# A helical minibinder on the sheet of a YbaY lipoprotein

The binder covered a patch of β-sheet and its bordering loops on a YbaY family lipoprotein from Pseudonardiales. The patch is rich in valine, with glutamines, a glutamate and exposed backbone offering polar partners. All structures here were computed, and each verdict on binding is a prediction from the modelled interface, with nothing measured.

Target sequence: MRIEGEVHVIDVPGRPVSATAHIRLQDVSRADAVATTVAEVTLDDVRFPGHSPFDLPFLLEVDGARLDPRASYIVAVHVDMTGSGEVTVGDYVTVQSVPAPAPDSREPLHIPVRAVQ

Starting binder, 68 residues: QSYKKIVKEIIRYIEEQGIDNVSKEDFKEMIERIKRRSSRLYFIIELLYEALERGDYKLFLSILKALA

A model of the two together, with the target as the first chain:
């Protein structure tokens, strides 16, 4: 299964910066449990132009045999500005979770992210 | 989008009380109030709980402002 899309960076940083973008497919079927990351792509050295919104294309590949057709999946994005691996002030994150596409869908995802200020 | 009104109310409460005067139990209830208002906030809800577990209440407030 191929999940194609773009991360839409709405809040401009005001200066050129370099970051690491983490795009994760997460199983959110259990409301009482932490979401489980079942696939991830990491984009290193992402350059933000600093003065305009911009789109970051991504491709997330996952073995469809590893997916449960009755589970609920989302795509979550964390743009890590510090390299810490944890969400910190200054990073960008998905606010409203974006459902993963149907397995036979070729429609690209659009994932807005907002700055944690 | 009913969660945004709740988020704004929570931000105001924290700022009026002062972040040091809000209990951990109150922060947990704030997260649950937001969660009840939308089924599409899975990632943000986790980030809020993680900030709370780390004791990073400045980060907690910053995440709320991104949500508002």
């Amino acid at each position: 299964m191929r999940i194609e899309g773009e991360v839409h960076v709405i809040d401009v940083p005001g200066r050129p910066v370099s970051a690491t973008a983490h795009i994760r497919l997460q199983d959110v079927s259990r409301a009482d449990a932490v979401a489980t990351t079942v696939a991830e792509v990491t984009l290193d050295d992402v350059r933000f132009p600093g003065h305009s919104p911009f789109d970051l294309p991504f491709l997330l590949e996952v073995d469809g045999a590893r997916l449960d057709p009755r589970a609920s999946y989302i795509v979550a994005v964390h743009v890590d500005m510090t390299g810490s691996g944890e969400v910190t002030v200054g990073d960008y994150v998905t606010v409203q979770s974006v459902p993963a596409p149907a397995p036979d869908s070729r429609e690209p995802l659009h994932i807005p992210v907002r700055a944690v200020q | 989008q009913s969660y945004k009104k709740i988020v704004k109310e929570i931000i105001r409460y924290i700022e009026e009380q002062g972040i040091d005067n809000v209990s951990k139990e109150d922060f947990k209830e704030m997260i649950e109030r937001i969660k009840r208002r939308s089924s599409r906030l899975y990632f943000i809800i986790e980030l809020l709980y993680e900030a709370l577990e780390r004791g990073d209440y400045k980060l907690f407030l910053s995440i709320l402002k991104a949500l508002a």

At the start, the binder's helix 3 lay across the sheet at target A76 and V93 to V95. The loop before it paired with the backbone of target S97, and helix 4 reached target T88 and Q117. Each mutant was built on, and compared with, the best design so far, called the template.

## The V95 strand and its surroundings

After L67M, the binder showed a predicted gain in affinity over the starting design. L67, at the end of helix 4, had only grazed target V95, whereas methionine packed against it, probably thanks to its longer, flexible side chain. Binder Y42 lost a backbone hydrogen bond to target S97, and binder I44 its contact with target T94. This mutant became the template.

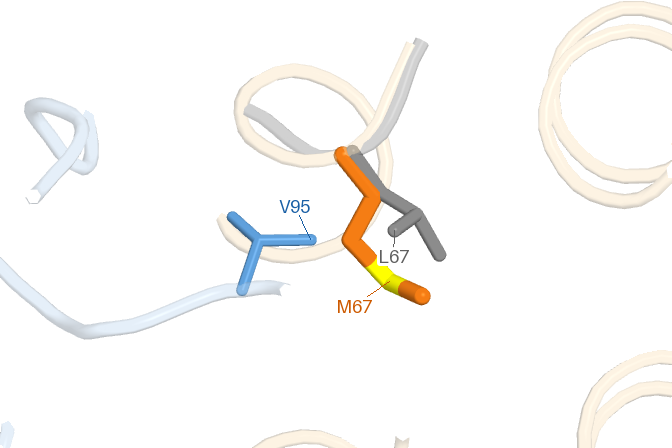
L67M beside target V95, with the old side chain gray, the new one orange and the target's residues blue. The close-ups each come from a single predicted structure, whose polar contacts are dashed; the discussion ignores those that don't recur across predictions.

The predicted effect of Y42P+S62A on binding was favorable. Proline, which suits a helix's first turn, kept the contact with target V28 at the start of helix 3 and added packing on S97. In helix 4, alanine traded serine's hydrogen bond to the target Q117 backbone for packing against V116 and Q117. Either edit could account for the gain, and both were carried forward.

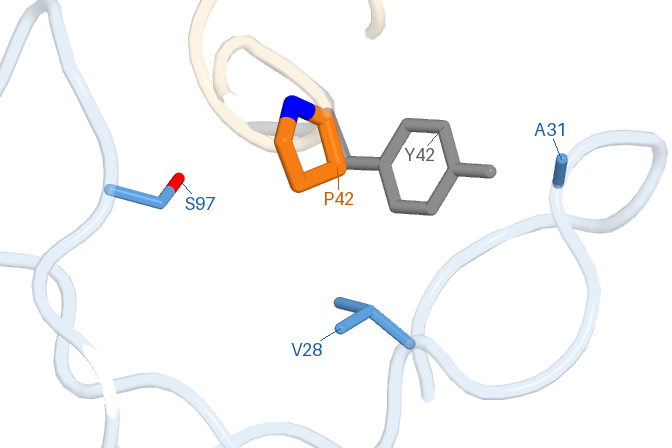
Y42P with target V28, A31 and S97.

When Y3I+L59I went into the binder, modelled affinity fell sharply. Y3 in helix 1 had rested on target Q96, but isoleucine found no lasting partner. L59 in helix 4 had covered target V87, T88 and V89, and its β-branched isomer let go of V87. Either loss of packing may have mattered.

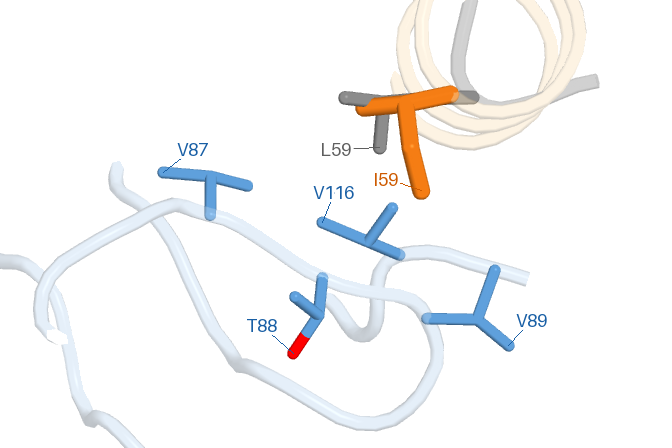
L59I with target V87, T88, V89 and V116.

## The face of the sheet

After Q1M+F43E, the binder showed a large predicted loss in affinity. Q1 had merely brushed target Q96, while F43 in helix 3 had sat on target A76, V77 and T94. The mutant could not be placed reliably. Burying a carboxylate on this largely nonpolar floor is the likelier culprit, although the edits were not separated.

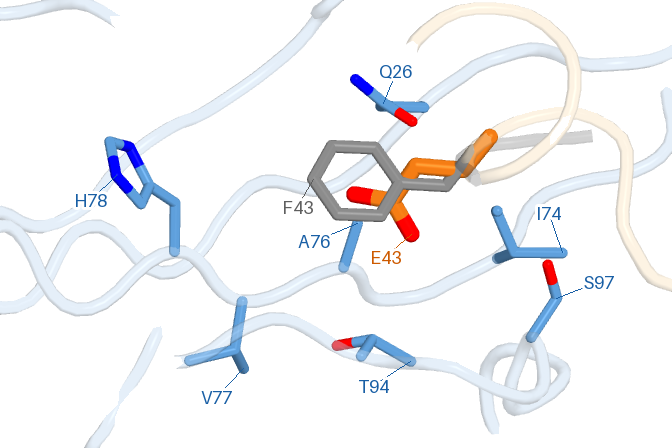
F43E among target residues including A76, V77 and T94.

The computed effect of I44M was detrimental. Isoleucine in helix 3 had packed on target V95, and methionine reached V93 as well, while binder F43 exchanged target V77 for V93. The extra reach may have unsettled the neighboring ring, but the contacts give no clear explanation.

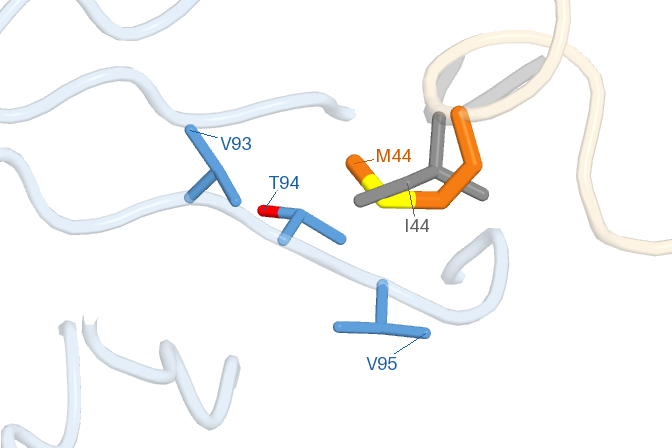
I44M with target V93, T94 and V95.

## The target's C-terminus and the E86–V89 loop

With A62V in the binder, predicted affinity dropped steeply. Alanine had fitted against target V116 and Q117, and with valine no dependable binding mode emerged. That so small an addition cost so much suggests that helix 4 had very little clearance here.

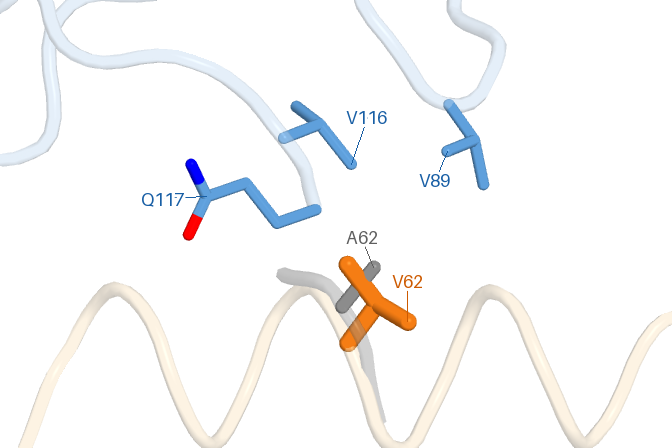
A62V with target V89, V116 and Q117.

After Q1S+A62Y, the binder was expected to bind far more weakly than the template. Its position on the target became uncertain. Q1 had little contact to lose, so the simplest reading is that tyrosine overfilled the space by target V116 and Q117, as valine apparently had.

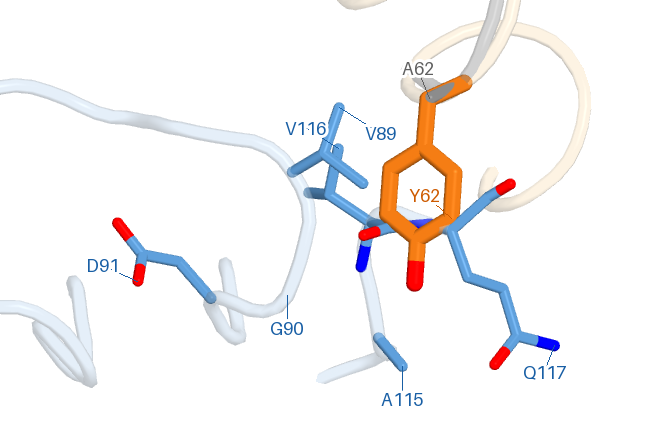
A62Y superimposed on the template's pose, near target V89, V116 and Q117.

The modelled effect of R54Q+L59F was strongly detrimental. R54 in helix 3 had made a salt bridge with target E86 and a hydrogen bond to the V87 backbone, while binder L59 packed on the same loop. No convincing complex formed. Glutamine lacks arginine's charge and reach, and phenylalanine may have been too bulky.

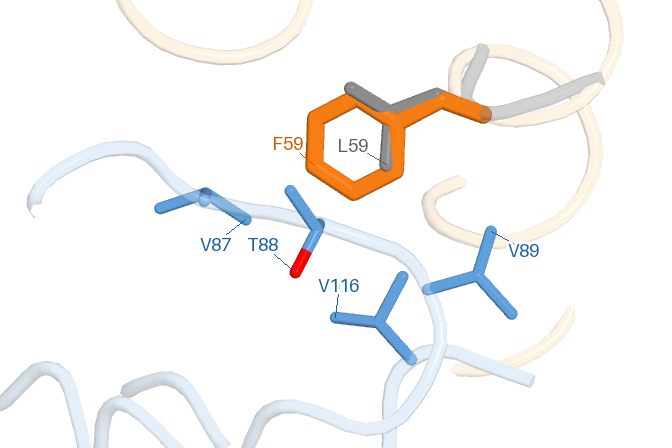
L59F overlaid on the template's pose, with target V87, T88, V89 and V116.

Putting R54Y+I63F into the binder lowered predicted affinity greatly, and again left no trustworthy pose. Tyrosine could not replace the salt bridge to target E86, and a ring at 63 may have crowded target V116, which isoleucine had lightly touched. The loss of R54 was shared with the previous mutant, but was never tested alone.

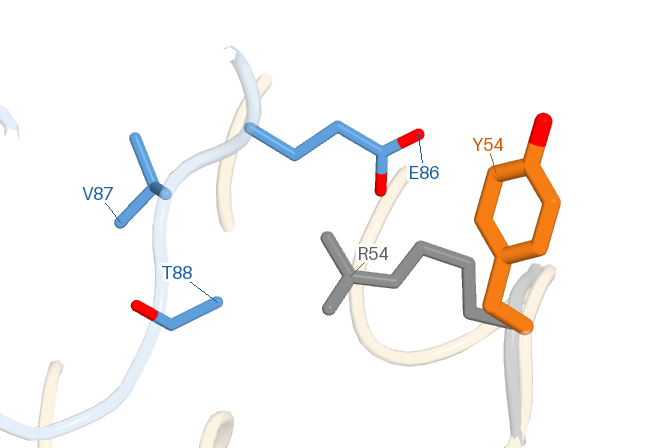
R54Y placed on the template's pose, beside target E86, V87 and T88.

After Y3L+A62L, computed affinity was far below the template's. The edits removed the ring lying on target Q96 and enlarged the side chain facing target V116 and Q117, and the binder found no settled position. Crowding at 62 would fit both earlier enlargements, though Y3L may have contributed.

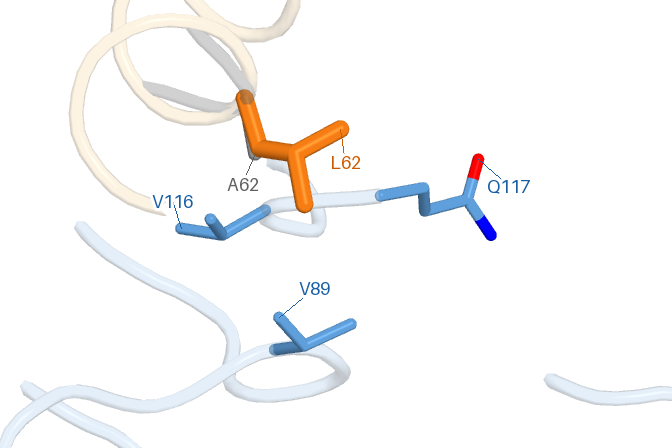
A62L with target V89, V116 and Q117.

## The central strands and their flanks

The effect of F43L on binding was predicted to be unfavorable. Leucine left target A76, V77 and T94 for Q26 and I74, and binder K35 lost its hydrogen bond to the target A31 backbone. Hydrophobicity alone seemed insufficient, perhaps because a flat ring spans this floor better.

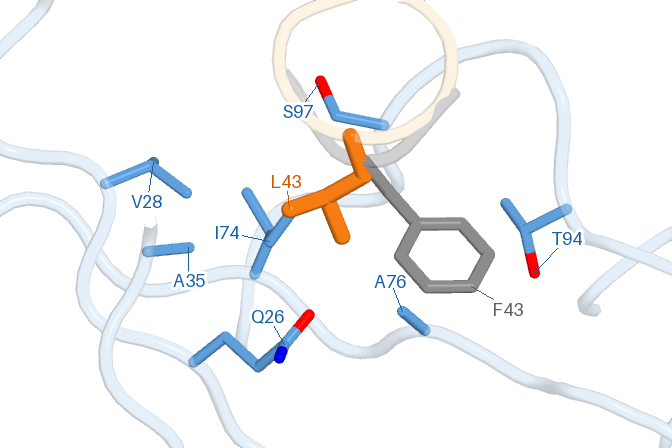
F43L among target residues including Q26, I74, A76 and T94.

When I44V+L59Y was introduced, expected affinity fell a long way. The mutant could not be docked with confidence. Valine shortened the side chain on target V95, and tyrosine put a large ring where leucine had fitted against target V87 to V89. A gap, crowding or both could be responsible.

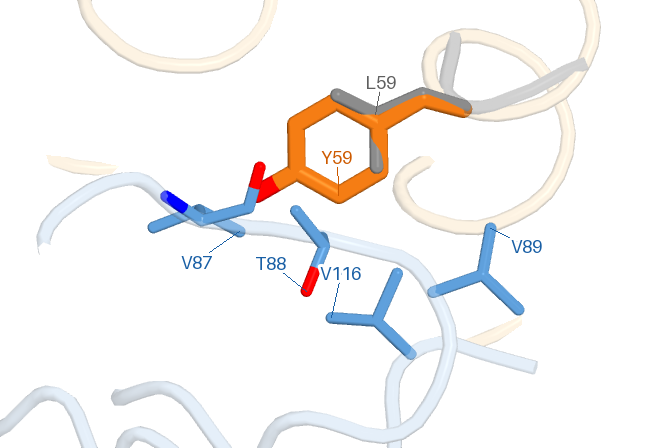
L59Y set onto the template's pose, with target V87, T88, V89 and V116.

After F43Y+I63L, the binder gained predicted affinity over the template. Tyrosine kept an aromatic ring on target A76 and T94, though it gave up V77. In helix 4, leucine packed against target V116, which isoleucine had only skimmed. That closer fit is a plausible contributor, but the credit cannot be divided. Both edits entered the template.

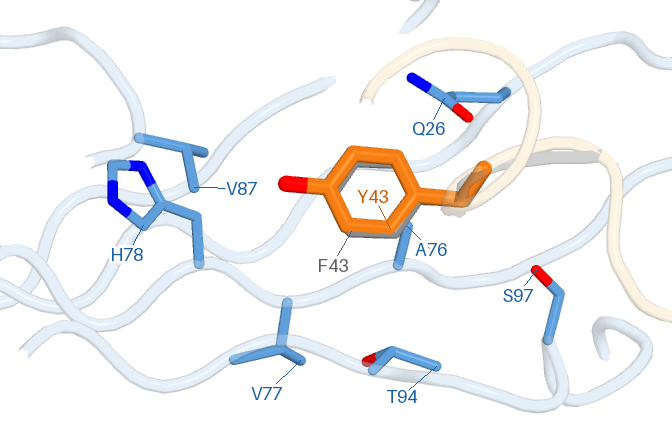
F43Y among target residues including Q26, A76, H78 and T94.

The predicted effect of I44H was severely detrimental. Histidine retained isoleucine's packing on target V95, reached Q96 and hydrogen-bonded to the T94 and V95 backbone. Binder L41, however, came off target V95 and Q96. The new hydrogen bonds probably could not repay that lost packing and the cost of burying a polar ring.

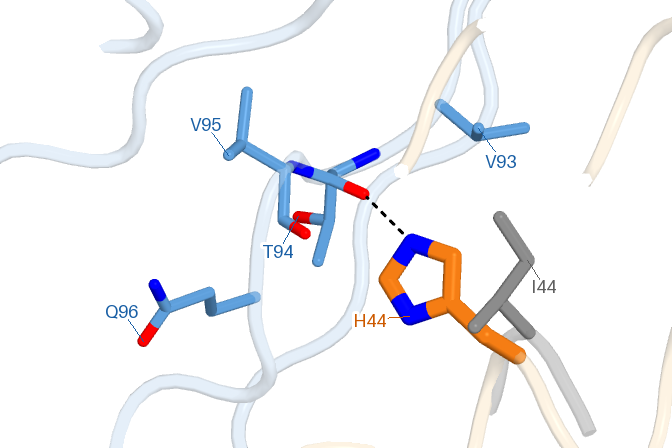
I44H with target V93, T94, V95 and Q96.

## Helix 4 and the rim of the site

With A66P in the binder, modelled affinity roughly held. Alanine had made glancing contact with target V95, R114 and A115, and proline packed on R114 and A115. Binder A62 gained a backbone hydrogen bond with target Q117, while binder L59 lost target V87. These changes may have cancelled, and the template kept alanine.

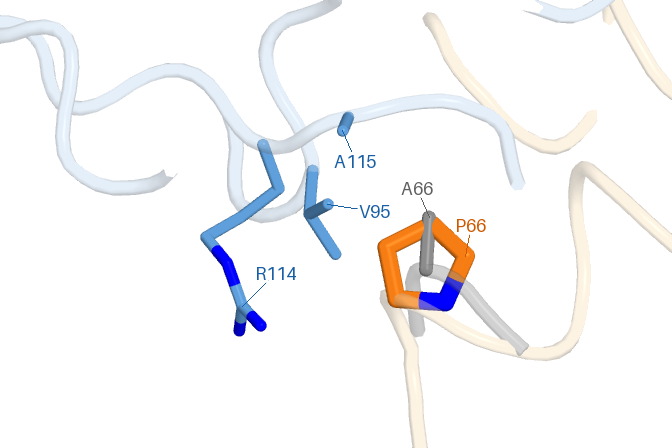
A66P with target V95, R114 and A115.

After K58R+L59P, the binder showed a computed loss in affinity. Arginine, like lysine, hardly reached target V89. Proline retained target V89 but surrendered leucine's hold on V87 and T88, which makes L59P the more likely cause.

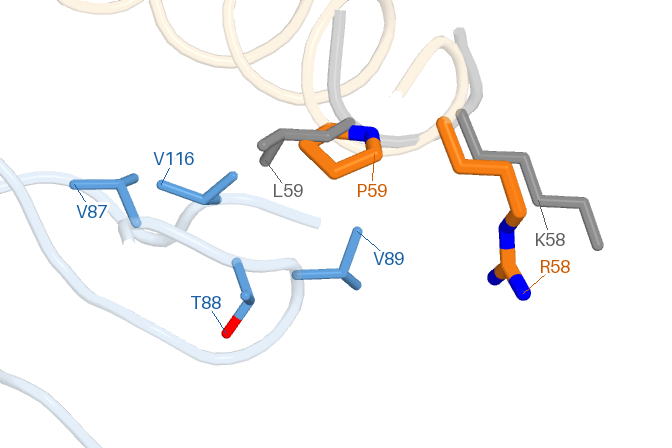
L59P and K58R with target V87, T88, V89 and V116.

The effect of P42L+M67Y on predicted binding was very unfavorable. Leucine lost proline's packing on target V28 and scarcely met S97. Tyrosine stayed on target V95 and added a hydrogen bond to the T94 backbone. As with I44H, however, binder L41 lost target V95 and Q96, and binder Y3 stopped packing on Q96, suggesting a disturbed fit along that strand.

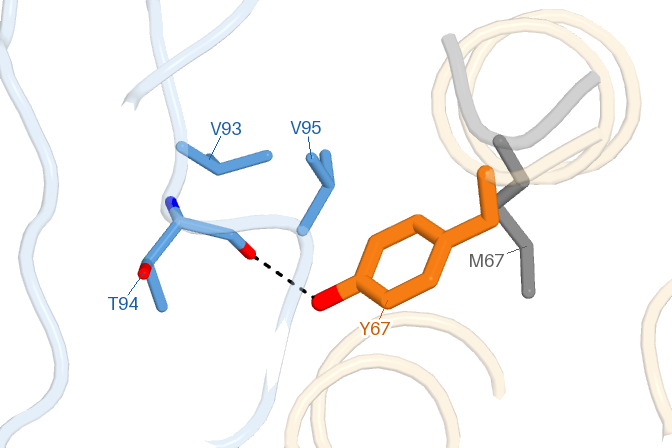
M67Y with target V93, T94 and V95.

When K35R went into helix 2, predicted affinity stayed about level. Lysine's hydrogen bond to the target A31 backbone gave way to a faint contact, so this peripheral bond probably contributed little. The template retained lysine.

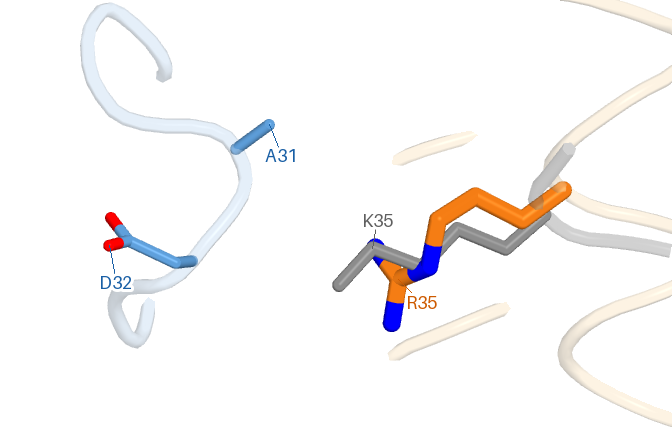
K35R with target A31 and D32.

After Y43F+L59R, the binder showed a large loss in modelled affinity. Phenylalanine kept target A76 and T94 and added V77 and V93. Arginine replaced leucine's packing on target V87 to V89 with a salt bridge to E86 and a hydrogen bond to the V87 backbone, partners that binder R54 already used. Since F43 had served in earlier templates, the lost leucine packing is the stronger suspect.

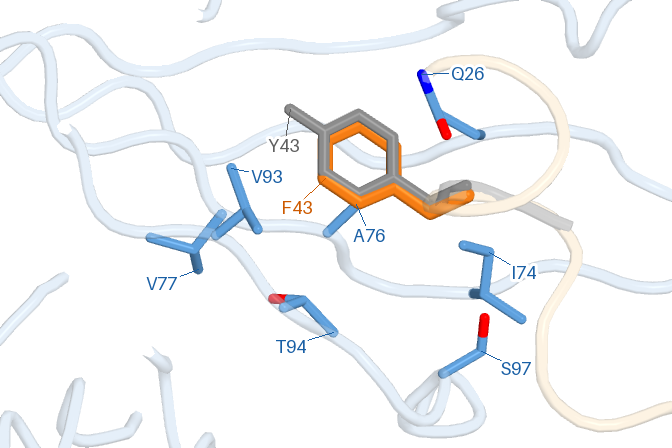
Y43F among target residues including A76, V77, V93 and T94.

## The whole interface

The best design carried Y42P+F43Y+S62A+I63L+L67M. It was predicted to bind far better than the start, with a confidently modelled interface.

Final binder: QSYKKIVKEIIRYIEEQGIDNVSKEDFKEMIERIKRRSSRLPYIIELLYEALERGDYKLFLALLKAMA

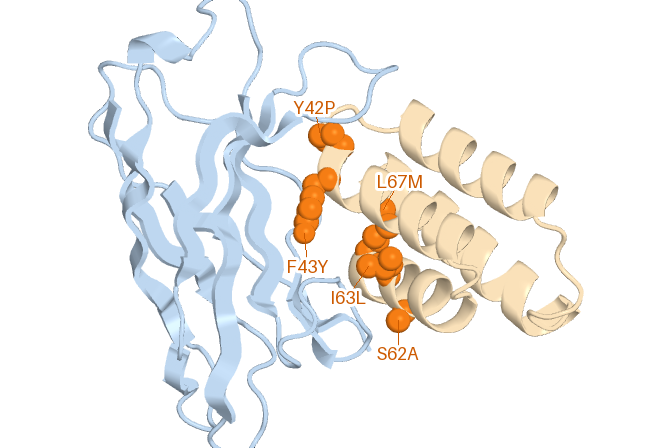
The final complex, with the target pale blue, the binder pale orange and side chains that differ from the start as orange spheres.

On this target, the predictions favored closely fitted, mostly nonpolar packing. At the center, that meant an aromatic ring at binder position 43 over target A76 and T94, and binder L41, I44 and M67 around target V95. Along helix 4, they favored leucine at 59 on the target's V87–V89 loop, and a small alanine at 62 with leucine at 63 against target V116. The best design also placed binder P42 on target V28 and S97, Y3 on target Q96, and the positive R54 at target E86. The preferences at 3, 42, 54, 59 and 63 rest on paired edits only.

The predictions argued against side chains larger than alanine at 62, an acidic or aliphatic residue at 43, and replacing I44, R54 or L59. They also disfavored designs that gained hydrogen bonds or a salt bridge at the expense of packing on the target's valines.